Designing a minibinder against a carrier domain-containing protein

The target is a carrier domain-containing protein from a Verrucomicrobiota bacterium.

Target sequence: MPTELTDEQIKKVNHEFRRCREGTAEAIINLRRTGDTALIPEILRGIVWRYVRPEAREQVEKASLETPLSALGMDSLMMLEVVLDVQDALDVTVEDAELRRVKTFNDVSELLMQRFTEIHQAA

Starting binder sequence: SLRRLVRIARKMLRSPRASRPDKRTVRRYFQRLLRRSGLDFAPAPDADADDAAVAAAFADIVFDGYSPEELGLTEEDIELLRELNSQ

Structure prediction before any mutation:
Amino acid sequence: MPTELTDEQIKKVNHEFRRCREGTAEAIINLRRTGDTALIPEILRGIVWRYVRPEAREQVEKASLETPLSALGMDSLMMLEVVLDVQDALDVTVEDAELRRVKTFNDVSELLMQRFTEIHQAA
Amino acid sequence: SLRRLVRIARKMLRSPRASRPDKRTVRRYFQRLLRRSGLDFAPAPDADADDAAVAAAFADIVFDGYSPEELGLTEEDIELLRELNSQ
């Protein structure tokens, strides 16, 4: 369910996601207000942007959803750091077994959309 | 659990006190640990890494080179790492 956010909650999101690509914290706030899961791929891209090397950031901006995450220079540790941040951003939990099957942006994005719907929009 | 291990790694990698070479060792240790745990996301490991040497360097960092506070680690974190590294 969409909810109103307090100024304190907004400040916390802005602080926690300040090092991500510009617009990421705003997208997270919008997701929490509206429940619009179409925002999740953009949020994911903005978080991945933080963890890749600076020279890969333009590639992250342009990557299609079918792009393998490994092609962006992500290793398994970076991927799991992204997952921790995304779980905090979306207030969801993803199981370890599900993470072992992830290969592309779309794999992660679809998993997160499904999990968000199950946890926050059960209907 | 993988998330618990990654949270521990994150604390060490974000430490303002740990040196960059030591952070590279921490990263290598956890990459290999995750690969052995079945998370095959990175390129295939090659023969350039000596698992025993990485584990020994990691142990020097965690158990001798820094205090838990300098690495941002709790006593529970240290005990988990001790158990993992004793195998």
């Amino acid at each position: 369910m969409p909810t109103e956010l307090t100024d304190e909650q907004i400040k916390k999101v802005n602080h926690e996601f300040r090092r991500c690509r510009e617009g990421t914290a705003e997208a997270i706030i919008n997701l929490r207000r509206t429940g619009d899961t179409a925002l999740i791929p953009e949020i994911l891209r903005g978080i991945v942007w933080r963890y890749v090397r600076p020279e890969a950031r333009e590639q992250v901006e342009k990557a299609s959803l079918e792009t393998p995450l490994s092609a962006l220079g992500m290793d398994s540790l970076m991927m799991l750091e992204v997952v921790l941040d995304v779980q905090d951003a979306l207030d969801v939990t993803v199981e370890d077994a599900e993470l072992r099957r992830v290969k592309t942006f779309n794999d992660v994005s679809e998993l997160l959309m499904q999990r968000f719907t199950e946890i926050h929009q059960a209907a | 659990s993988l998330r618990r291990l990654v949270r521990i790694a994150r604390k060490m990698l974000r430490s303002p006190r740990a040196s960059r070479p030591d952070k590279r060792t921490v990263r290598r240790y956890f990459q290999r640990l995750l690969r052995r745990s079945g998370l095959d996301f990175a390129p295939a490991p090659d023969a350039d890494a000596d698992d025993a040497a990485v584990a020994a360097a990691f142990a020097d960092i965690v158990f001798d080179g820094y205090s838990p506070e300098e690495l941002g680690l709790t006593e529970e974190d240290i005990e988990l790492l001790r158990e993992l590294n004793s195998q």

Nothing here was measured: structures and outcomes alike come from computational prediction.

The first step is Leu2Gln/Leu34Tyr. On binder helix 1, Leu2 rests against target Asp96; on helix 2, Leu34 lies across target Ser76, Leu77 and Leu80. After these edits, the binder is predicted to hold on far more loosely than the parent, the best design so far. No credible pose emerges. Tyrosine may be too bulky for that leucine patch, but either edit could be responsible.

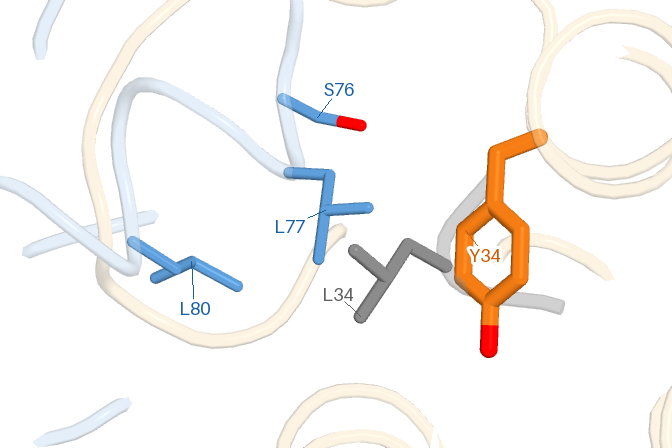
Leu34Tyr laid onto the parent's pose by target Ser76, Leu77 and Leu80, with the old side chain gray, the new one orange and target residues blue. Throughout, dashed lines are the polar contacts of just the one model drawn; the description keeps to bonds found in a majority of the models.

Ala9Leu changes a helix 1 residue that just grazes target Leu77. Computationally, this binder compares unfavorably with the parent. The leucine does pack against Leu77, while binder Gln31 shifts its packing from target Asp75 to Leu77. Crowding is possible, though the contacts give no clear explanation.

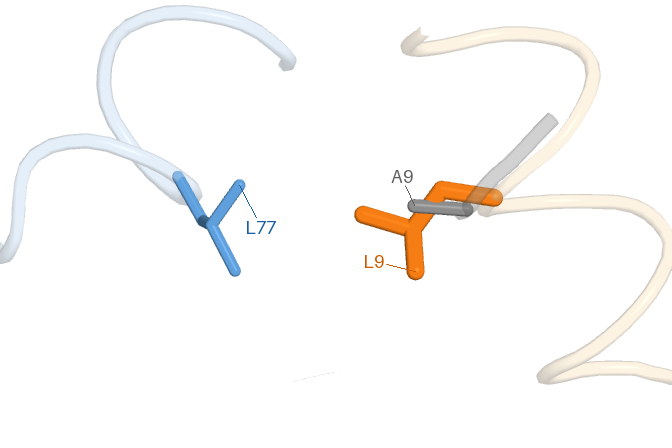
Ala9Leu beside target Leu77.

Next is Arg14Glu, also on helix 1. Arg14 hydrogen-bonds to target Tyr51 but sits near the like charge of target Arg50. The predicted interface becomes much weaker, with no reliable pose. Reversing the charge looks sensible on paper, so the arginine's reach to Tyr51 may matter more than the repulsion.

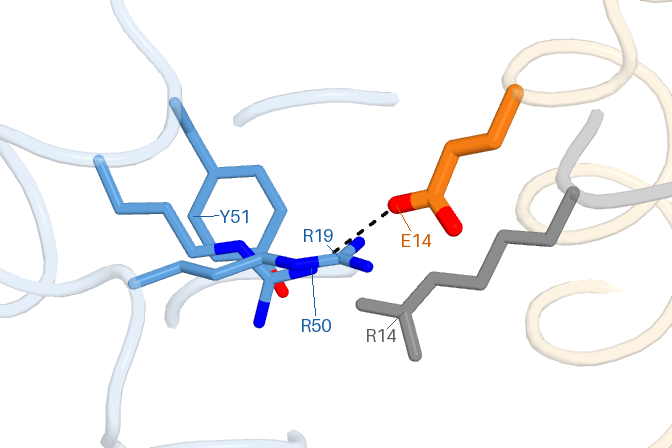
Arg14Glu with target Arg19, Arg50 and Tyr51.

Gln31Asn shortens a helix 2 side chain that touches and hydrogen-bonds to target Asp75. Predicted affinity improves, and this becomes the parent. Asn31 keeps both interactions and adds hydrogen bonds to the backbone of target Ser76 and Leu77, while binder Ala9 settles against Leu77. Removing one methylene apparently puts the amide at the right distance from the main chain.

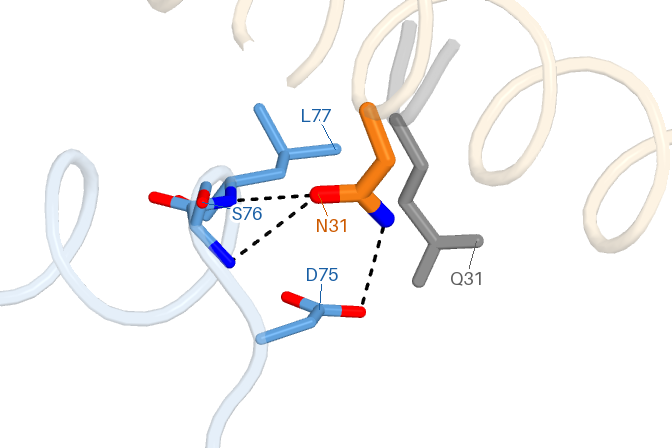
Gln31Asn with target Asp75, Ser76 and Leu77.

Arg14Tyr returns to the arginine beside target Arg50 and Tyr51. The modelled binder holds on more loosely than the parent. Tyr14 hydrogen-bonds to target Glu81 instead of Tyr51, and binder Arg10 loses its salt bridge to target Asp85, its packing on Leu84 and its bond to the Glu81 backbone. Arg14 may therefore help keep its neighbor in place.

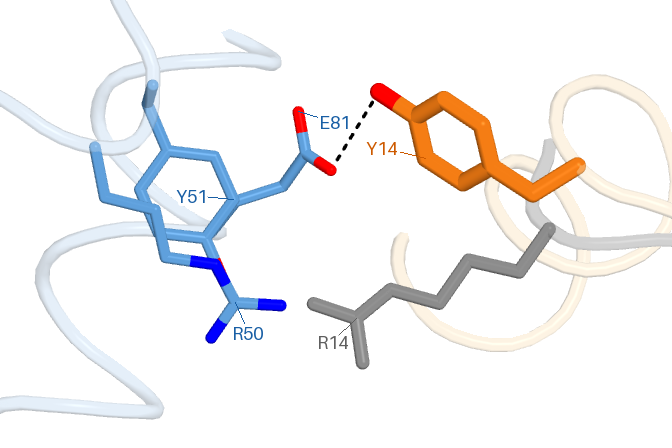
Arg14Tyr with target Arg50, Tyr51 and Glu81.

Arg3Glu reverses a charge on helix 1. Arg3 packs against target Leu84 and Gln87, hydrogen-bonds to Gln87 and the Val94 backbone, and forms a salt bridge with Asp96. Computationally, the variant binds comparably to the parent, which stays. Glu3 keeps only the Leu84 contact, but binder Arg7 picks up a salt bridge to target Asp88, perhaps compensating.

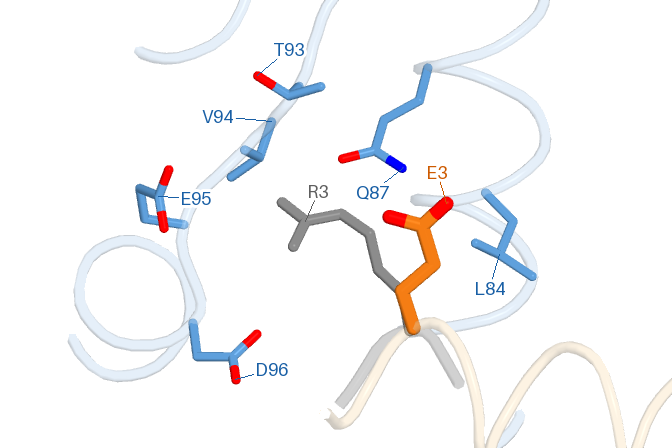
Arg3Glu with target Leu84, Gln87, Val94 and Asp96.

Asn31Val replaces the amide that bonds to target Asp75 and the backbone of Ser76 and Leu77. The interface is predicted to become far weaker, and the binder finds no convincing placement. Valine is similar in size, but its side chain cannot hydrogen-bond, which is the likely trouble.

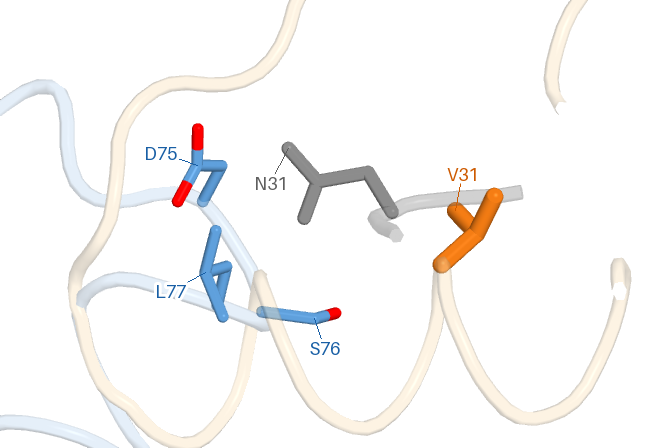
Asn31Val laid onto the parent's pose by target Asp75, Ser76 and Leu77.

Arg3Asn/Ala9Gln changes the arginine reaching target Leu84, Gln87, Val94 and Asp96, and the alanine against Leu77. Predicted affinity is sharply reduced. Asn3 retains Leu84 and a bond to Gln87; Gln9 touches Leu77 and bonds to target Glu81. However, binder Val6 leaves Leu77, and Asn31 loses its Asp75 packing and Ser76 backbone bond. Given the earlier leucine result, bulk at position 9 is the suspect, though it is not isolated here.

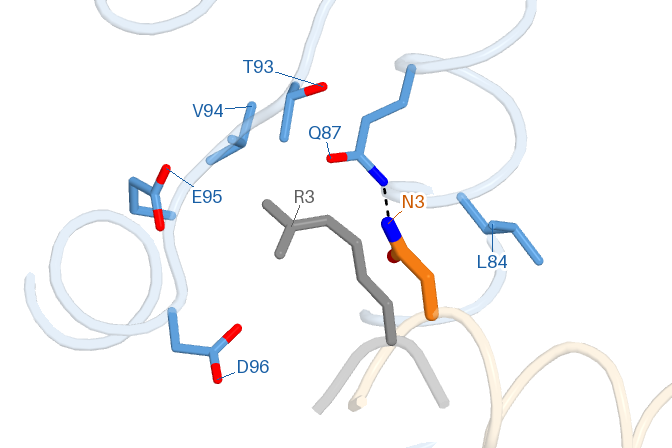
Arg3Asn with target Leu84, Gln87, Val94 and Asp96.

Leu2Ile/Arg3Asp alters the leucine on target Asp96 along with that same arginine. The binder is expected to hold on about as tightly as the parent, which is kept. Ile2 packs on Asp96 and bonds to it through its own backbone, while Asp3 keeps only a hydrogen bond to target Gln87. Again, the arginine's salt bridge appears dispensable.

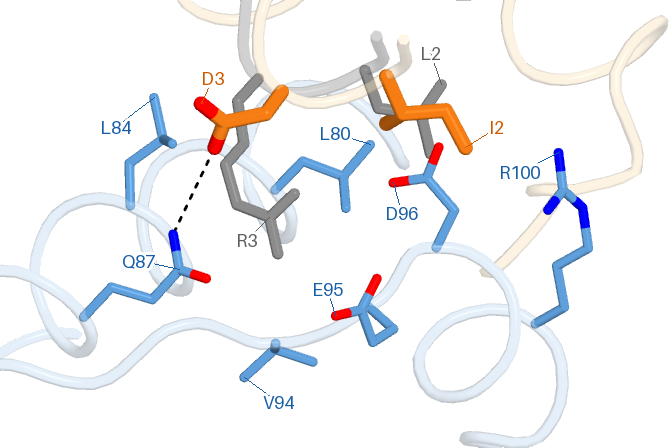
Leu2Ile/Arg3Asp with target Leu84, Gln87, Val94 and Asp96.

Asn31Gln/Phe41Tyr lengthens the amide at target Asp75, Ser76 and Leu77 and adds a hydroxyl to a binder loop ring lying on target Ser76 and Met79. In the model, this binder compares unfavorably with the parent. Tyr41 gains a bond to the target Leu99 backbone, but Gln31 gives up the backbone bonds, and binder Arg27 loses its salt bridge to Asp75. Restoring glutamine could explain the drop, leaving the tyrosine's effect unclear.

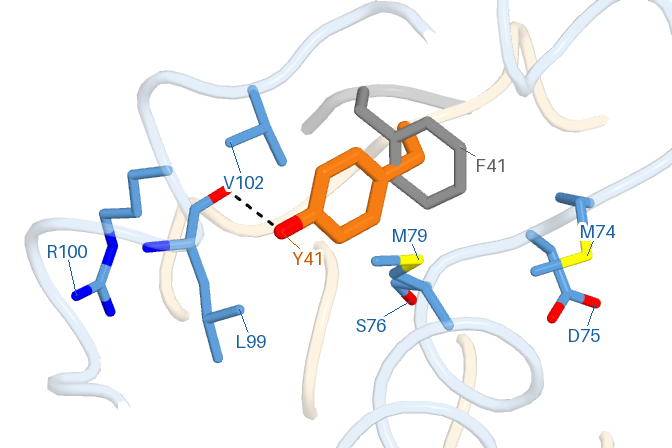
Phe41Tyr with target Ser76, Met79 and Leu99.

Asn31Ser/Ala42Val pairs a change to that asparagine with one to a loop alanine that skims target Ser70, Met74, Asp75 and Ser76. The computed interface becomes much weaker. Val42 packs against Ser70 and Asp75, but Ser31 hardly reaches the target, and binder Leu39 slips off target Leu80 and Leu99. Serine is probably too short to replace the amide, although the valine may contribute.

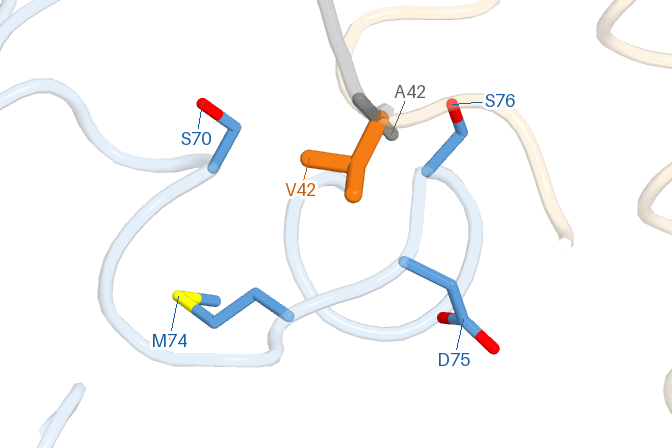
Ala42Val with target Ser70, Met74, Asp75 and Ser76.

Gly38Leu/Leu39Phe edits the loop after helix 2. Gly38 brushes target Arg100, while Leu39 packs against Leu80, Leu99 and Arg100, its backbone bonding to Ser76. Predicted affinity falls steeply. Leu38 takes over Leu80 and Leu99, leaving Phe39 without a stable contact. Glycine allows backbone angles that leucine disfavors, so the loop may have rearranged.

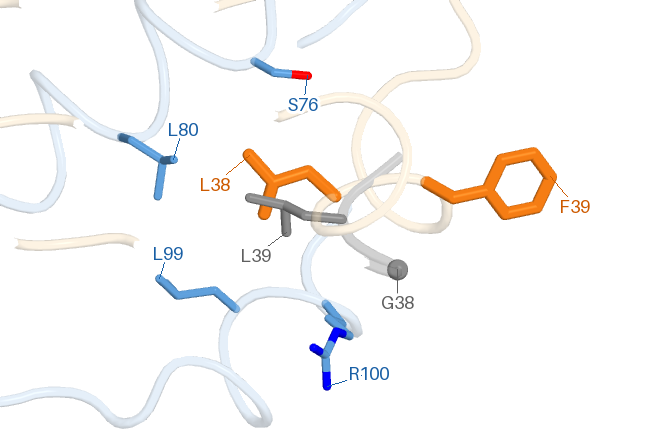
Gly38Leu/Leu39Phe with target Ser76, Leu80, Leu99 and Arg100.

Arg3His/Leu39Phe changes the arginine at target Leu84, Gln87, Val94 and Asp96, and the leucine on target Leu80, Leu99 and Arg100. The binder is predicted to hold on more tightly, and becomes the new parent. His3 hydrogen-bonds to Gln87, Asp96 and the Val94 backbone, and binder Leu2 now reaches Leu80. With Gly38 present, Phe39 keeps the leucine's contacts and also packs on target Ser76, suggesting that losing glycine was the earlier problem. Neither edit can take sole credit.

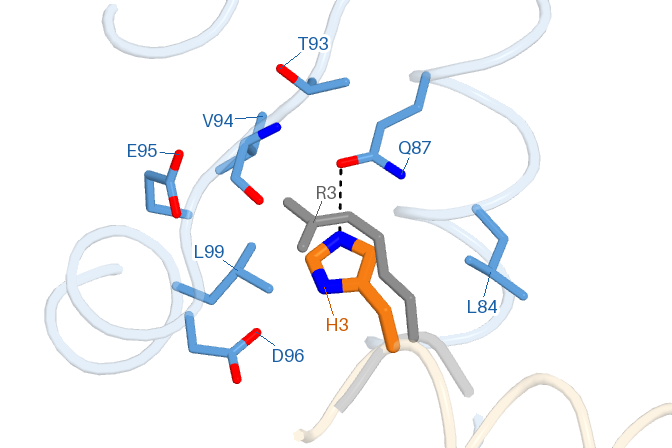
Arg3His with target Leu84, Gln87, Val94 and Asp96.

In Leu2Phe/Asp22Glu, the leucine touches target Leu80 and Asp96, while the helix 2 aspartate has no lasting target contact. Computationally, the variant binds comparably, so the parent stands. Phe2 extends to target Arg100, and Glu22 stays clear of the interface. Position 2 seems to have room for a ring without profiting from it.

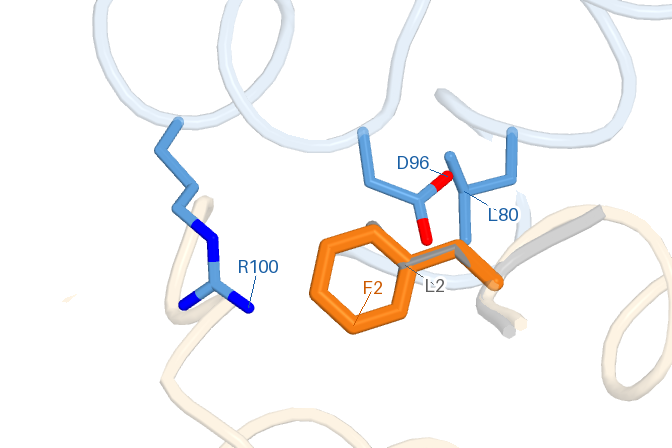
Leu2Phe with target Leu80, Asp96 and Arg100.

Phe30Asn/Leu34Arg replaces two helix 2 residues that both contact target Leu77, with Leu34 also covering Ser76 and Leu80. The predicted interface becomes far weaker, and no dependable pose remains. Putting an amide and a charge against these leucines plausibly destroys the hydrophobic center, though the two effects cannot be separated.

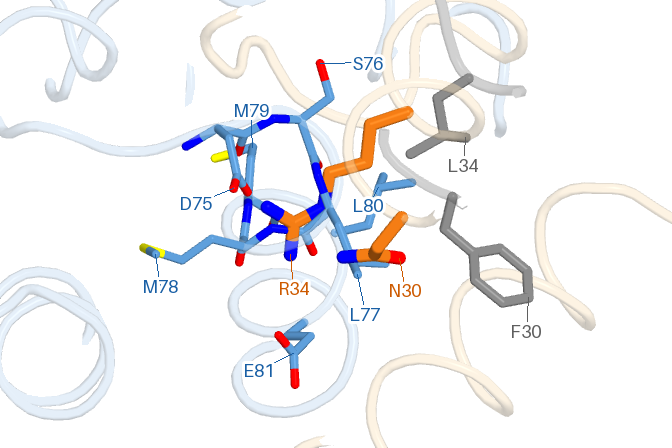
Phe30Asn/Leu34Arg laid onto the parent's pose by target Ser76, Leu77 and Leu80.

Next comes Arg27Lys/Phe39Ile. On helix 2, Arg27 forms salt bridges with target Asp75 and Glu81 and packs on Leu77; Phe39 covers target Ser76, Leu80, Leu99 and Arg100. Predicted affinity is essentially unchanged, and the parent stays. Lys27 loses both bridges, and Ile39 packs only on Leu99 and Arg100. New contacts from binder His3 to target Leu84 and binder Phe41 to target Lys103 may offset this.

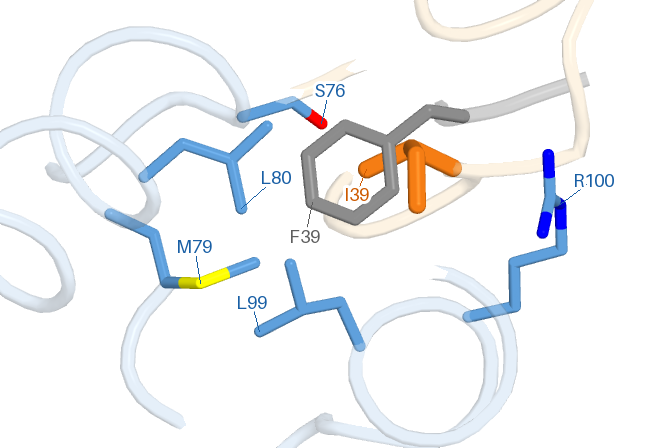
Phe39Ile with target Ser76, Leu80, Leu99 and Arg100.

Leu2Arg/Val6Ile changes the leucine on target Leu80 and Asp96 and a helix 1 valine nestled among target Leu77, Leu80, Glu81 and Leu84. The modelled binder holds on more loosely than the parent. Arg2 gains a salt bridge to Asp96 and Ile6 keeps the valine's partners, but binder His3 loses its bonds to Asp96 and the Val94 backbone. The arginine may compete for Asp96, or the isoleucine may nudge the helix.

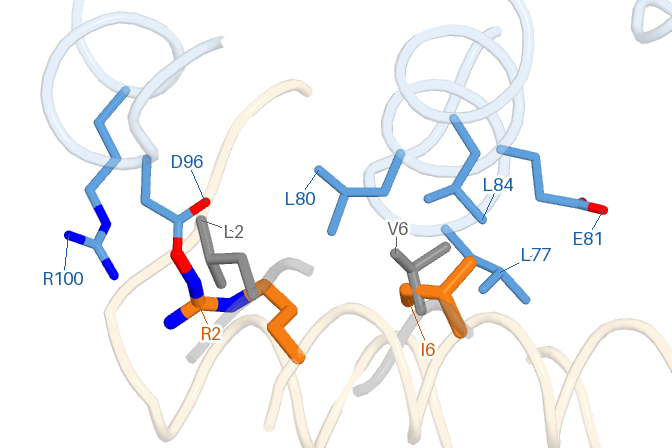
Leu2Arg/Val6Ile with target Leu77, Leu80, Glu81, Leu84 and Asp96.

Arg27Lys/Phe30Leu alters the arginine bridging target Asp75 and Glu81 and the phenylalanine that shares target Leu77 with it. Computationally, this binder is comparable to the parent and does not replace it. Both new residues pack on Leu77, although the salt bridges disappear and binder Val6 and Ala9 lose touch with Leu77. A smaller hydrophobic side chain seems sufficient at position 30.

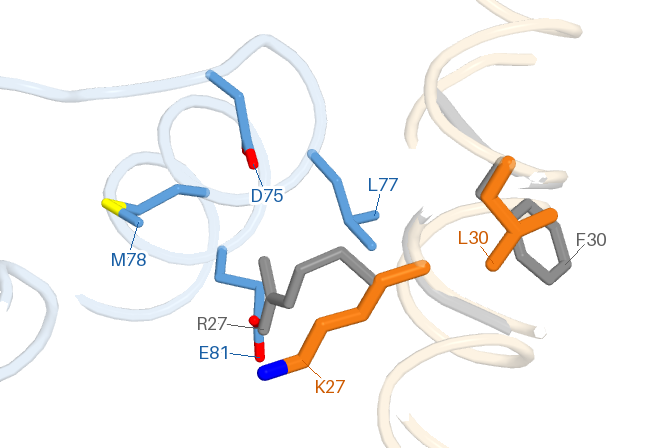
Arg27Lys/Phe30Leu with target Asp75, Leu77 and Glu81.

The best design overall carries Arg3His/Gln31Asn/Leu39Phe and is predicted to bind far better than the start, with a confidently modelled interface.

Final binder sequence: SLHRLVRIARKMLRSPRASRPDKRTVRRYFNRLLRRSGFDFAPAPDADADDAAVAAAFADIVFDGYSPEELGLTEEDIELLRELNSQ

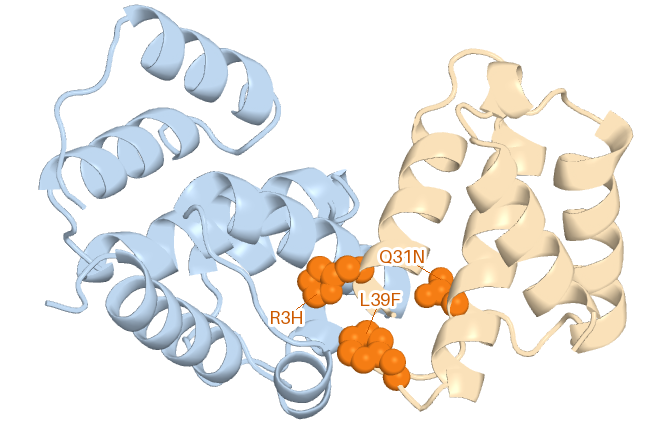
The final complex, with the target pale blue, the binder pale orange and side chains that differ from the start as orange spheres.

For this target, the predictions favor hydrophobic cover over Leu77, Leu80 and Leu84, supplied chiefly by binder Val6, Phe30 and Leu34, with a small alanine at position 9. The clearest polar preference is binder Asn31, whose short amide reaches target Asp75 and the backbone of Ser76 and Leu77. Binder Arg10 and Arg14 engage target Tyr51, Glu81 and Asp85, and Arg14 is worth keeping despite the nearby positive charge. In the binder loop, the favored arrangement is Gly38, a hydrophobic residue at 39 against target Leu99 and Arg100, and Phe41 on target Met79.

Binder positions 2, 3 and 27 are more forgiving, although the best design uses His3 to bond with target Gln87, Val94 and Asp96. The predictions argue against enlarging position 9 and replacing Asn31 or Arg14, and, from paired edits only, against replacing Gly38 or putting polar side chains at 30 and 34. An added contact is no guarantee of better predicted binding, since several came alongside the loss of those a neighbor was already making.